# Mutations at a nanobody interface with gamma-glutamyl-gamma-aminobutyrate hydrolase

Target, the hydrolase from Rhodospirillales: MAVRYPKLIGISCCQKAFGVFGMVNHAASDTYVRAVDQVVGAVPILIPANGKCADVSTLLDRLDGLILTGSRSNVAAEFYGGPPQISDDAPEDPARDQVTLPLVRGAIERGLPVLAICRGLQELNVALGGTLHQRLQEMPGKIDHSTPMQAHGPVRVGKAHFIAIRPGGVLDTIVQSTRLAVNSLHNQGIQRMARGLLVEARAIDGTIEAISGTGRGYLLGVQWHPEYDFDRDIASQRVFESFGAAVRGV

Starting nanobody: QVQLVESGGGLVQAGGSLRLSCAASGSTFSIDAMGWYRQAPGKQRELVAVIFDGGPPGYADSVEGRSTISSDNAKNTVYLQLSSLKPEDTAVYYCNALVWTSPRSGVSDVYWGQGTQVTVSS

Computed backbone of the complex, before any changes:
């Protein structure tokens, strides 16, 4: 690696209980760690989901980029004024939300590179004042974007729905296509997009599948999971490569 | 404004074929993608097939090998040919279209037709 200093990439975590005592842990999927190590070529740093981000400046002063990770948990409805969740919904993770929402706002103000994936795209939108649909699959005219509880193994592209990519936009430049087949592993989706964002892709049912920022700095959100197959899918690899280029200043 | 009108639905015996049509009108923009979706009673709407301007078609697994989506750009019409029909293919079939009305500004519109019923008897 030809850089003078190693680049440090913050990776958001969820709260997860593990072990026989049910102890709470701060966790992120290994897929994000591997993508940072293998594609971005940088040092991954896990950011705890500890219910506060009291000194956003201190954290951000030490990071060269930020990844907001996907998760099965929902963004808490109170952060966008949504209705309370019902008992069958995926649980909320407000300890994560209380860290990631101010962190992404601070990163955007600095022009720090941000890649927001799945739940991370939703947090990005909420952090900037947007709203979410609680249960996308229950809306008239929307397809089911969620994964069945019994699905397993590698995510398959052919299960998918397809997205139309904004011609000449940021994502088109990254993946070199105006169409892409993507997986569908989310219950929530953007209802009202925040100001300062641009739609980069939509599912043909109208669901927003990718966003970018209108300000300075690299800002990309994707609703699917490129971290699952970056090692065997060129579009997924190019997403992480574009983030890496921004981190290195190229 | 784009208006979409589906046609070609009806009652068909299992093992039969149907050709659905979706005529688009009122567009002053190139349509970037058109698709067919279906919704069976009590089920969520699901993708059947999609065709992109300048790209290959895509199909849901449930209809792959039994369907062909094609377009006639002179008529602004998209077709869905379904063959080897099964009772589980019974649904209302919807056409939709996505248009990047202002790509530089990130503005797009999605249009839906009113649907056409397909009923497959055993």
């Amino acid at each position: 690696m030809a850089v003078r200093y190693p680049k440090l990439i913050g990776i958001s975590c969820c709260q997860k209980a593990f072990g026989v005592f049910g102890m709470v842990n701060h966790a992120a999927s290994d897929t994000y760690v591997r993508a940072v190590d293998q594609v971005v070529g940088a040092v991954p740093i896990l950011i705890p989901a500890n219910g506060k981000c009291a000194d956003v400046s201190t954290l951000l002063d030490r990071l060269d980029g930020l990844i907001l990770t996907g998760s099965r948990s929902n963004v808490a409805a109170e952060f966008y004024g949504g209705p309370p969740q019902i008992s069958d919904d995926a649980p909320e993770d407000p300890a994560r939300d209380q860290v990631t929402l101010p962190l992404v706002r601070g990163a955007i103000e600095r022009g720090l590179p941000v890649l927001a994936i799945c739940r991370g795209l939703q947090e990005l939108n909420v952090a900037l004042g947007g709203t979410l649909h609680q249960r996308l699959q229950e809306m008239p005219g929307k397809i089911d974007h969620s994964t069945p509880m019994q699905a397993h193994g590698p995510v398959r592209v052919g299960k998918a729905h397809f997205i139309a990519i904004r011609p000449g936009g940021v994502l088109d430049t990254i993946v070199q296509s105006t169409r892409l087949a993507v997986n569908s592993l989310h219950n929530q989706g953007i209802q009202r997009m925040a100001r300062g964002l641009l739609v980069e892709a939509r599912a043909i049912d109208g669901t927003i599948e990718a966003i970018s920022g209108t300000g300075r700095g690299y800002l990309l959100g994707v609703q699917w999971h490129p971290e699952y197959d970056f090692d065997r899918d060129i579009a997924s690899q190019r997403v992480f490569e574009s983030f890496g280029a921004a981190v290195r200043g190229v | 404004q784009v208006q979409l009108v589906e046609s070609g639905g009806g009652l068909v015996q299992a093992g039969g074929s149907l050709r659905l049509s979706c005529a688009a009108s009122g567009s002053t923009f190139s349509i970037d993608a058109m698709g067919w979706y279906r919704q069976a009673p009590g089920k969520q709407r699901e993708l059947v097939a999609v065709i992109f301007d300048g790209g290959p078609p895509g199909y849901a697994d449930s209809v792959e090998g039994r369907s062909t989506i094609s377009s006639d750009n002179a008529k602004n019409t998209v077709y869905l040919q379904l063959s080897s029909l099964k009772p589980e293919d019974t649904a209302v079939y919807y056409c939709n279209a996505l248009v990047w009305t202002s790509p530089r500004s990130g503005v797009s519109d999605v249009y839906w037709g009113q649907g056409t019923q397909v009923t497959v008897s055993s």

Numbering is sequential along each chain. The site comprised target strands bearing F162–I165, R179 and R202, and loops bearing G141–D144, R166, P167 and I204–G206. All structures and effects on binding were computed, not measured. Each candidate was compared with its parent sequence, the best design up to that point. Mutated residues belong to the nanobody, and their contact partners to the target.

## 1. F52I, P57D, N96S and G106T

In CDR2, F52 lay against F162, I163, A164, R179 and I204, while P57 had no stable partner. In CDR3, N96 hydrogen-bonded to the I204 backbone and G106 grazed R166, L198 and V199. Predicted affinity decreased. I52 retained only R179 and S96 lost the hydrogen bond; either loss could have contributed.

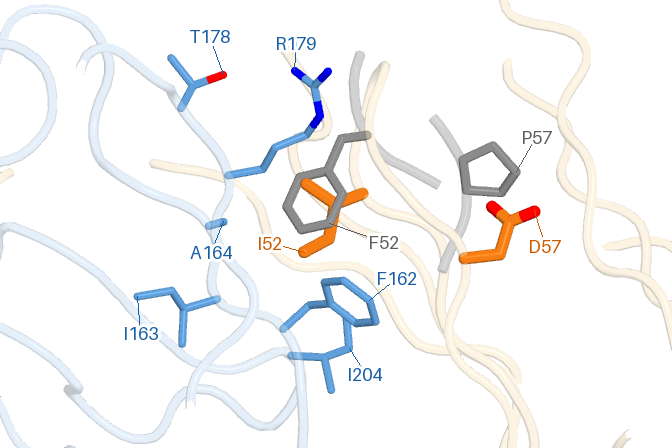
F52I and P57D near target F162, A164, R179 and I204, with old side chains gray, new ones orange and target residues blue. The close-ups each come from a single predicted structure, whose polar contacts are dashed; some don't hold up in repeat predictions, and the text doesn't count them.

## 2. F52W, G58A, W100F and S108A

Besides F52, these mutations replaced G58, which brushed F162; W100, which spanned A164–P167 and V199–A201; and S108, which hydrogen-bonded to R202. Computed binding went down sharply. The pose shifted, leaving W52 on A164 and R179 and F100 on R202. Aromatic character alone did not preserve the interface.

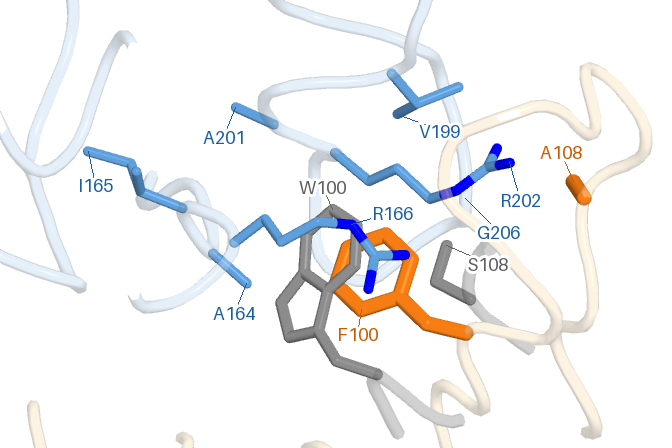
W100F and S108A near target A164, R166 and R202.

## 3. F52E

Glutamate alone replaced the ring lying across the target's F162–A164 strand. The candidate was expected to be a weaker binder. E52 touched only R179, suggesting that an acid beside this arginine could not make up for lost nonpolar packing.

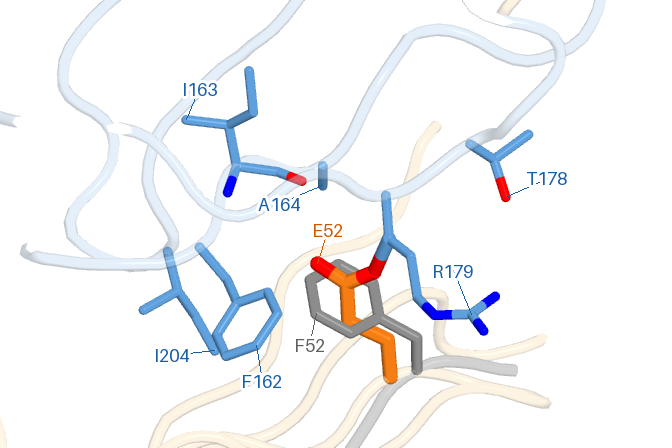
F52E near target F162, A164, R179 and I204.

## 4. N96R

Arginine replaced the small amide bonded to the I204 backbone. The mutation was computed to be strongly unfavorable. R96 hydrogen-bonded to the backbones of G141, I204 and D205, but nanobody L98 lost contact with I204. Accommodating a long, charged side chain may have cost more than the extra bonds returned.

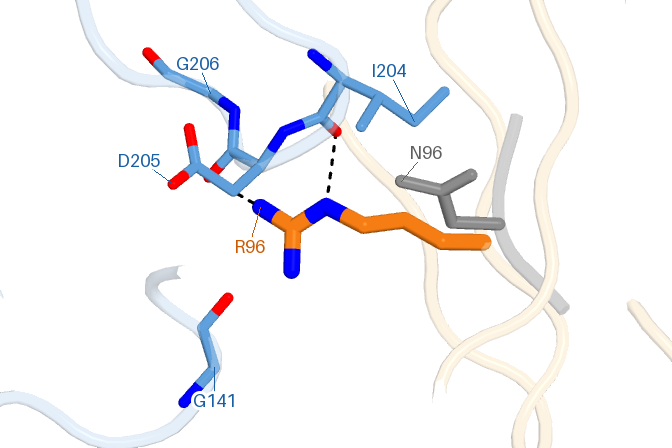
N96R near target G141, I204 and D205.

## 5. W100F

This mutation shrank the CDR3 ring spanning A164–P167 and V199–A201. Predicted affinity decreased greatly. F100 kept the first stretch but lost the second, and nanobody A33 and L98 left I204. The larger indole probably bridged the two target segments better.

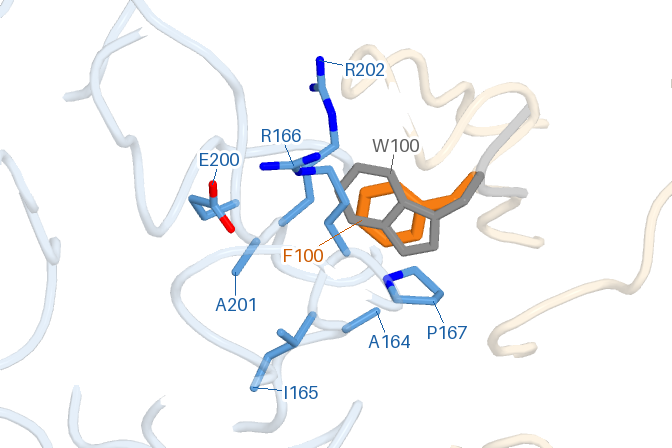
W100F near target A164–P167 and E200–R202.

## 6. F52V, P103Y, R104H and S105G

F52 changed together with CDR3 residues P103, whose backbone bonded to R166, and R104 and S105, which grazed R166 and L198, respectively. A much weaker binder was predicted. Y103 gained a backbone bond to V199 and H104 met L198, but V52 kept only R179, a plausible contributor to the decline.

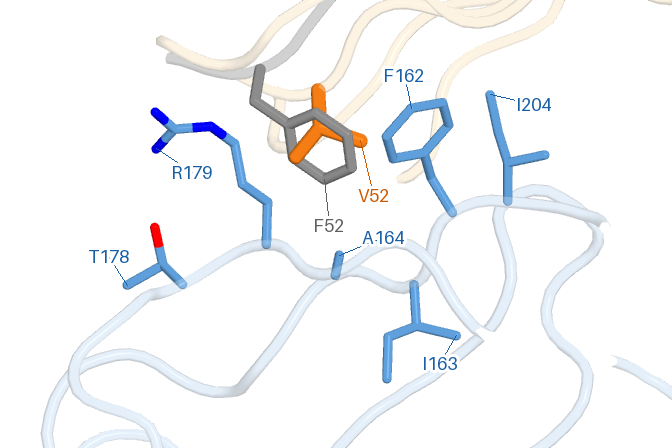
F52V near target F162, A164, R179 and I204.

## 7. L98F

L98, in CDR3, rested against A164, R202 and I204. Predicted affinity increased with phenylalanine, and this candidate became the parent sequence. F98 had the same neighbors, so its broader ring probably filled the space better. Backbone hydrogen bonds also appeared from nanobody R45 to target D144 and from nanobody G106 to target R202.

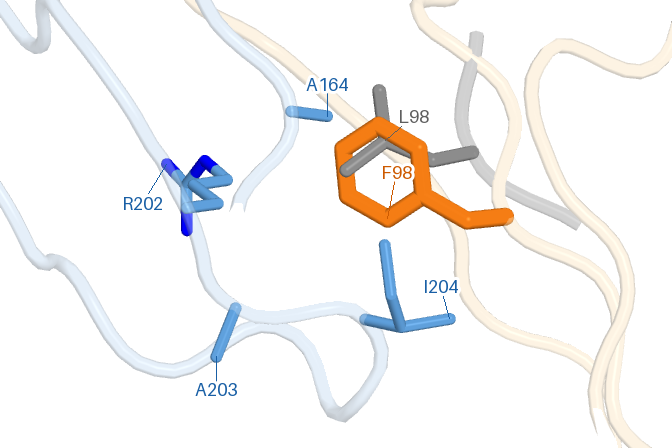
L98F near target A164, R202 and I204.

## 8. F52P, G55P, G106E and S108N

Prolines replaced F52 and G55, which grazed R179, while G106 and S108 both hydrogen-bonded to R202 in the parent sequence. The combination was predicted to be very harmful. The pose shifted, both prolines touched only R179, and neither E106 nor N108 found a stable partner. Strand packing and the R202 bonds were lost together, so their effects could not be separated.

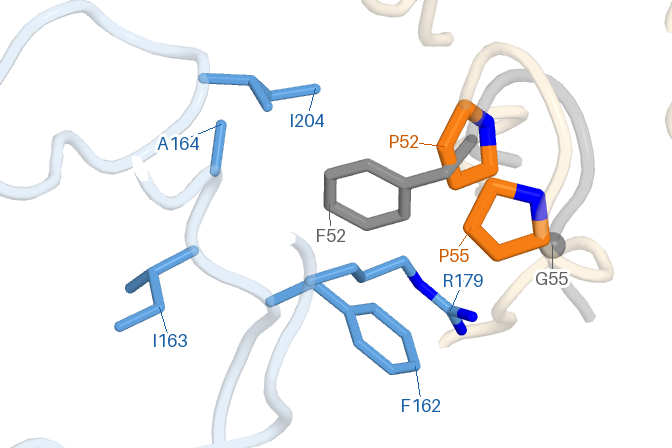
F52P and G55P near target F162, R179 and I204.

## 9. G106V

Valine replaced the glycine whose backbone bonded to R202. Computed binding went down. V106 kept that bond and reached R192 and M193, but nanobody F98 lost I204 and S108 lost its bond to R202. A side chain here may have displaced the loop.

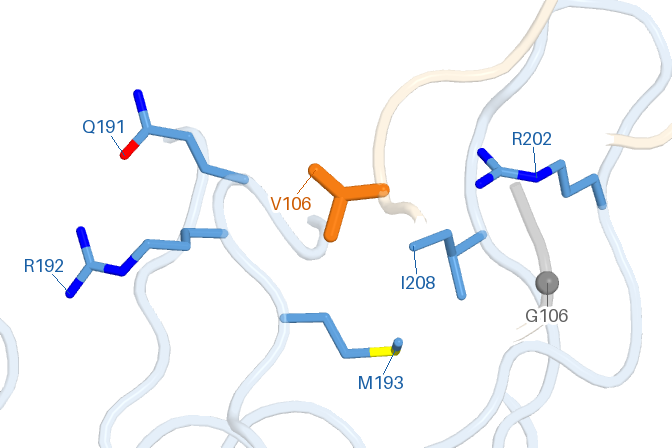
G106V near target R192, M193 and R202, with the old binder laid onto the new pose.

## 10. A33S, G55L, F98A and G106Y

A33, in CDR1, grazed I204, and G55 grazed R179; F98 lay on A164, R202 and I204, and G106 bonded to R202. The candidate was expected to be a far weaker binder. It could not be placed reliably, so its contacts were unknown. Removing the F98 ring and enlarging G106 were both plausible causes.

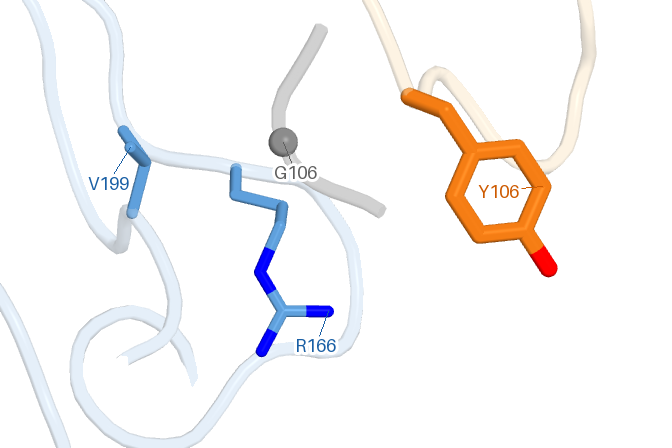
G106Y near target R166 and V199, with the variant laid onto the earlier design's pose.

## 11. G54A, Y59F, S105T and V110I

G54 bonded through its backbone to R179, Y59 and S105 lightly touched F162 and L198, respectively, and V110 rested on D205. The set was computed to be unfavorable. I110 additionally reached G206, but the backbone bonds from nanobody positions 45, 54 and 106 disappeared, perhaps outweighing new ones from P56 and P103.

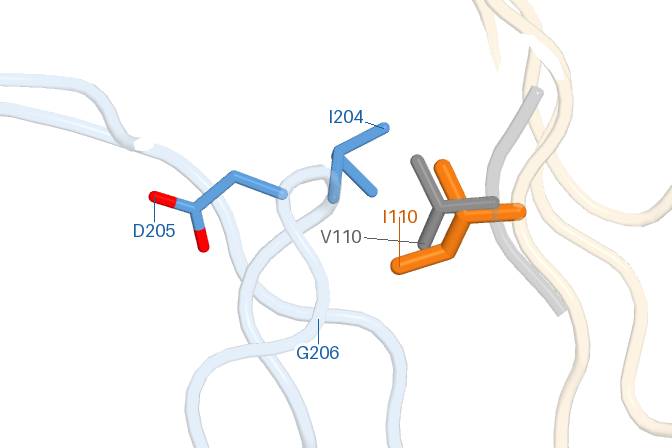
V110I near target I204, D205 and G206.

## 12. M34V

M34, in CDR1, had no lasting target contact. The mutation was predicted to be harmless, and the parent sequence was kept. V34 also stayed clear of the target, consistent with this neutral result.

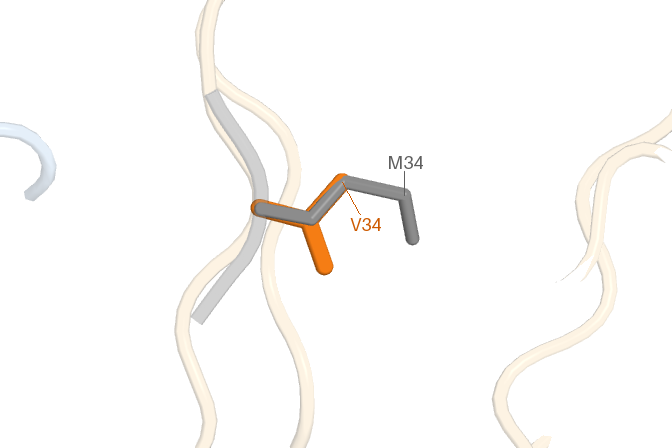
M34V, with no target residue close enough to draw.

## 13. P103L, S105T, V107E and S108A

In CDR3, P103 skimmed R166 and P167, S105 skimmed L198, V107 had no stable partner, and S108 hydrogen-bonded to R202. Computed binding went up, and all four mutations entered the parent sequence. L103 packed against P167 and bonded through its backbone to R166, while E107 formed a salt bridge with R202 as A108 gave up the serine's bond. Nonpolar packing and charge pairing may both have helped, but neither was isolated.

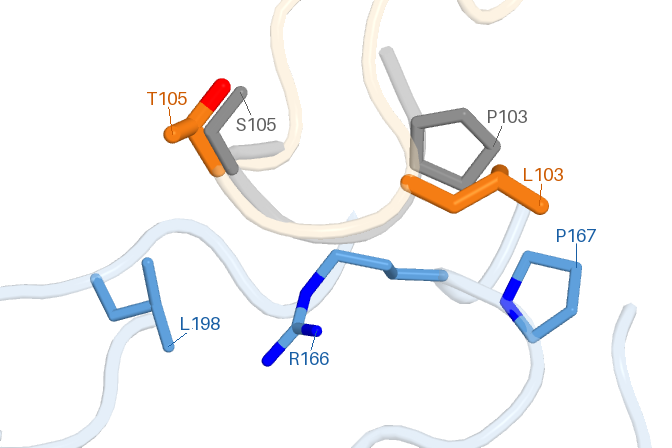
P103L and S105T near target R166, P167 and L198.

## 14. V99I

V99 lay between nanobody F98 and W100 without a persistent target contact. Predicted affinity was essentially unchanged, and valine was retained. I99 likewise found no partner, so its extra carbon apparently added nothing.

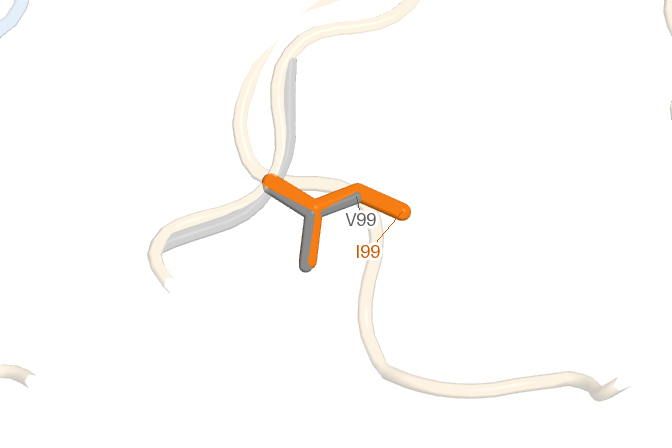
V99I, with no target residue close enough to draw.

## 15. S102D

S102, in CDR3, made no stable contact. Computed binding stayed about level, and the mutation was not carried forward. D102 did not engage the target, and the salt bridge from nanobody E107 to target R202 disappeared, suggesting that this bridge was dispensable.

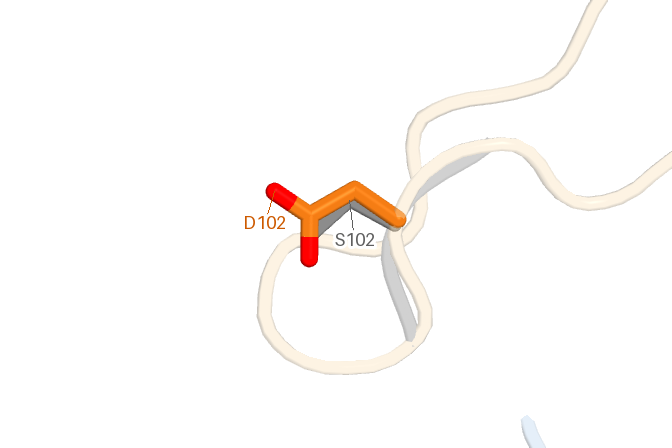
S102D, with no target residue close enough to draw.

## 16. N96K

Lysine replaced the asparagine bonded to the I204 backbone. The mutation was predicted to be harmful. K96 kept the bond and packed against I204 and D205, but nanobody Q44 and R45 lost target D144, and E107 lost its salt bridge. As with arginine, a long cation seemed to disturb the surrounding interface.

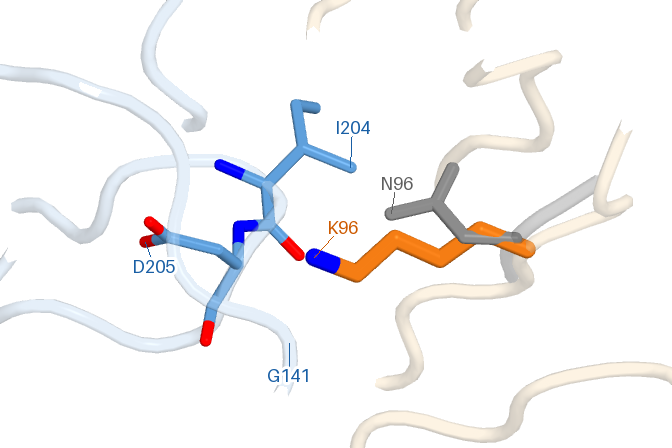
N96K near target G141, I204 and D205.

## The final design and the preferences of the site

Candidate 13 was the best overall. It carried L98F, P103L, S105T, V107E and S108A, and was expected to be a far stronger binder than the starting nanobody, with a confidently modelled interface.

Final sequence: QVQLVESGGGLVQAGGSLRLSCAASGSTFSIDAMGWYRQAPGKQRELVAVIFDGGPPGYADSVEGRSTISSDNAKNTVYLQLSSLKPEDTAVYYCNAFVWTSLRTGEADVYWGQGTQVTVSS

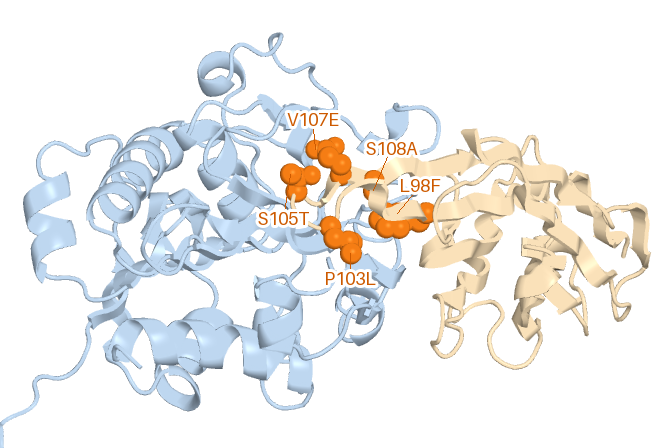
The final complex, with the target pale blue, the binder pale orange and side chains differing from the start as orange spheres.

The predictions favored three aromatic anchors on the nanobody: phenylalanine at 52 across target F162–A164, R179 and I204; phenylalanine at 98 against A164, R202 and I204; and tryptophan at 100 along A164–P167. They also favored a compact asparagine at 96, bonded to the I204 backbone, and glycine at 106 beside R202. Leucine at 103 and glutamate at 107 were supported only as part of a group. Framework residues, never varied, covered target G141–D144 and F162, while positions 34, 99 and 102 tolerated the mutations tried.

The changes to avoid, by these predictions, were replacing F52, shrinking W100, placing long basic residues at 96 and adding a side chain at 106. Extra contacts at one position often failed to raise predicted affinity when neighboring residues lost theirs.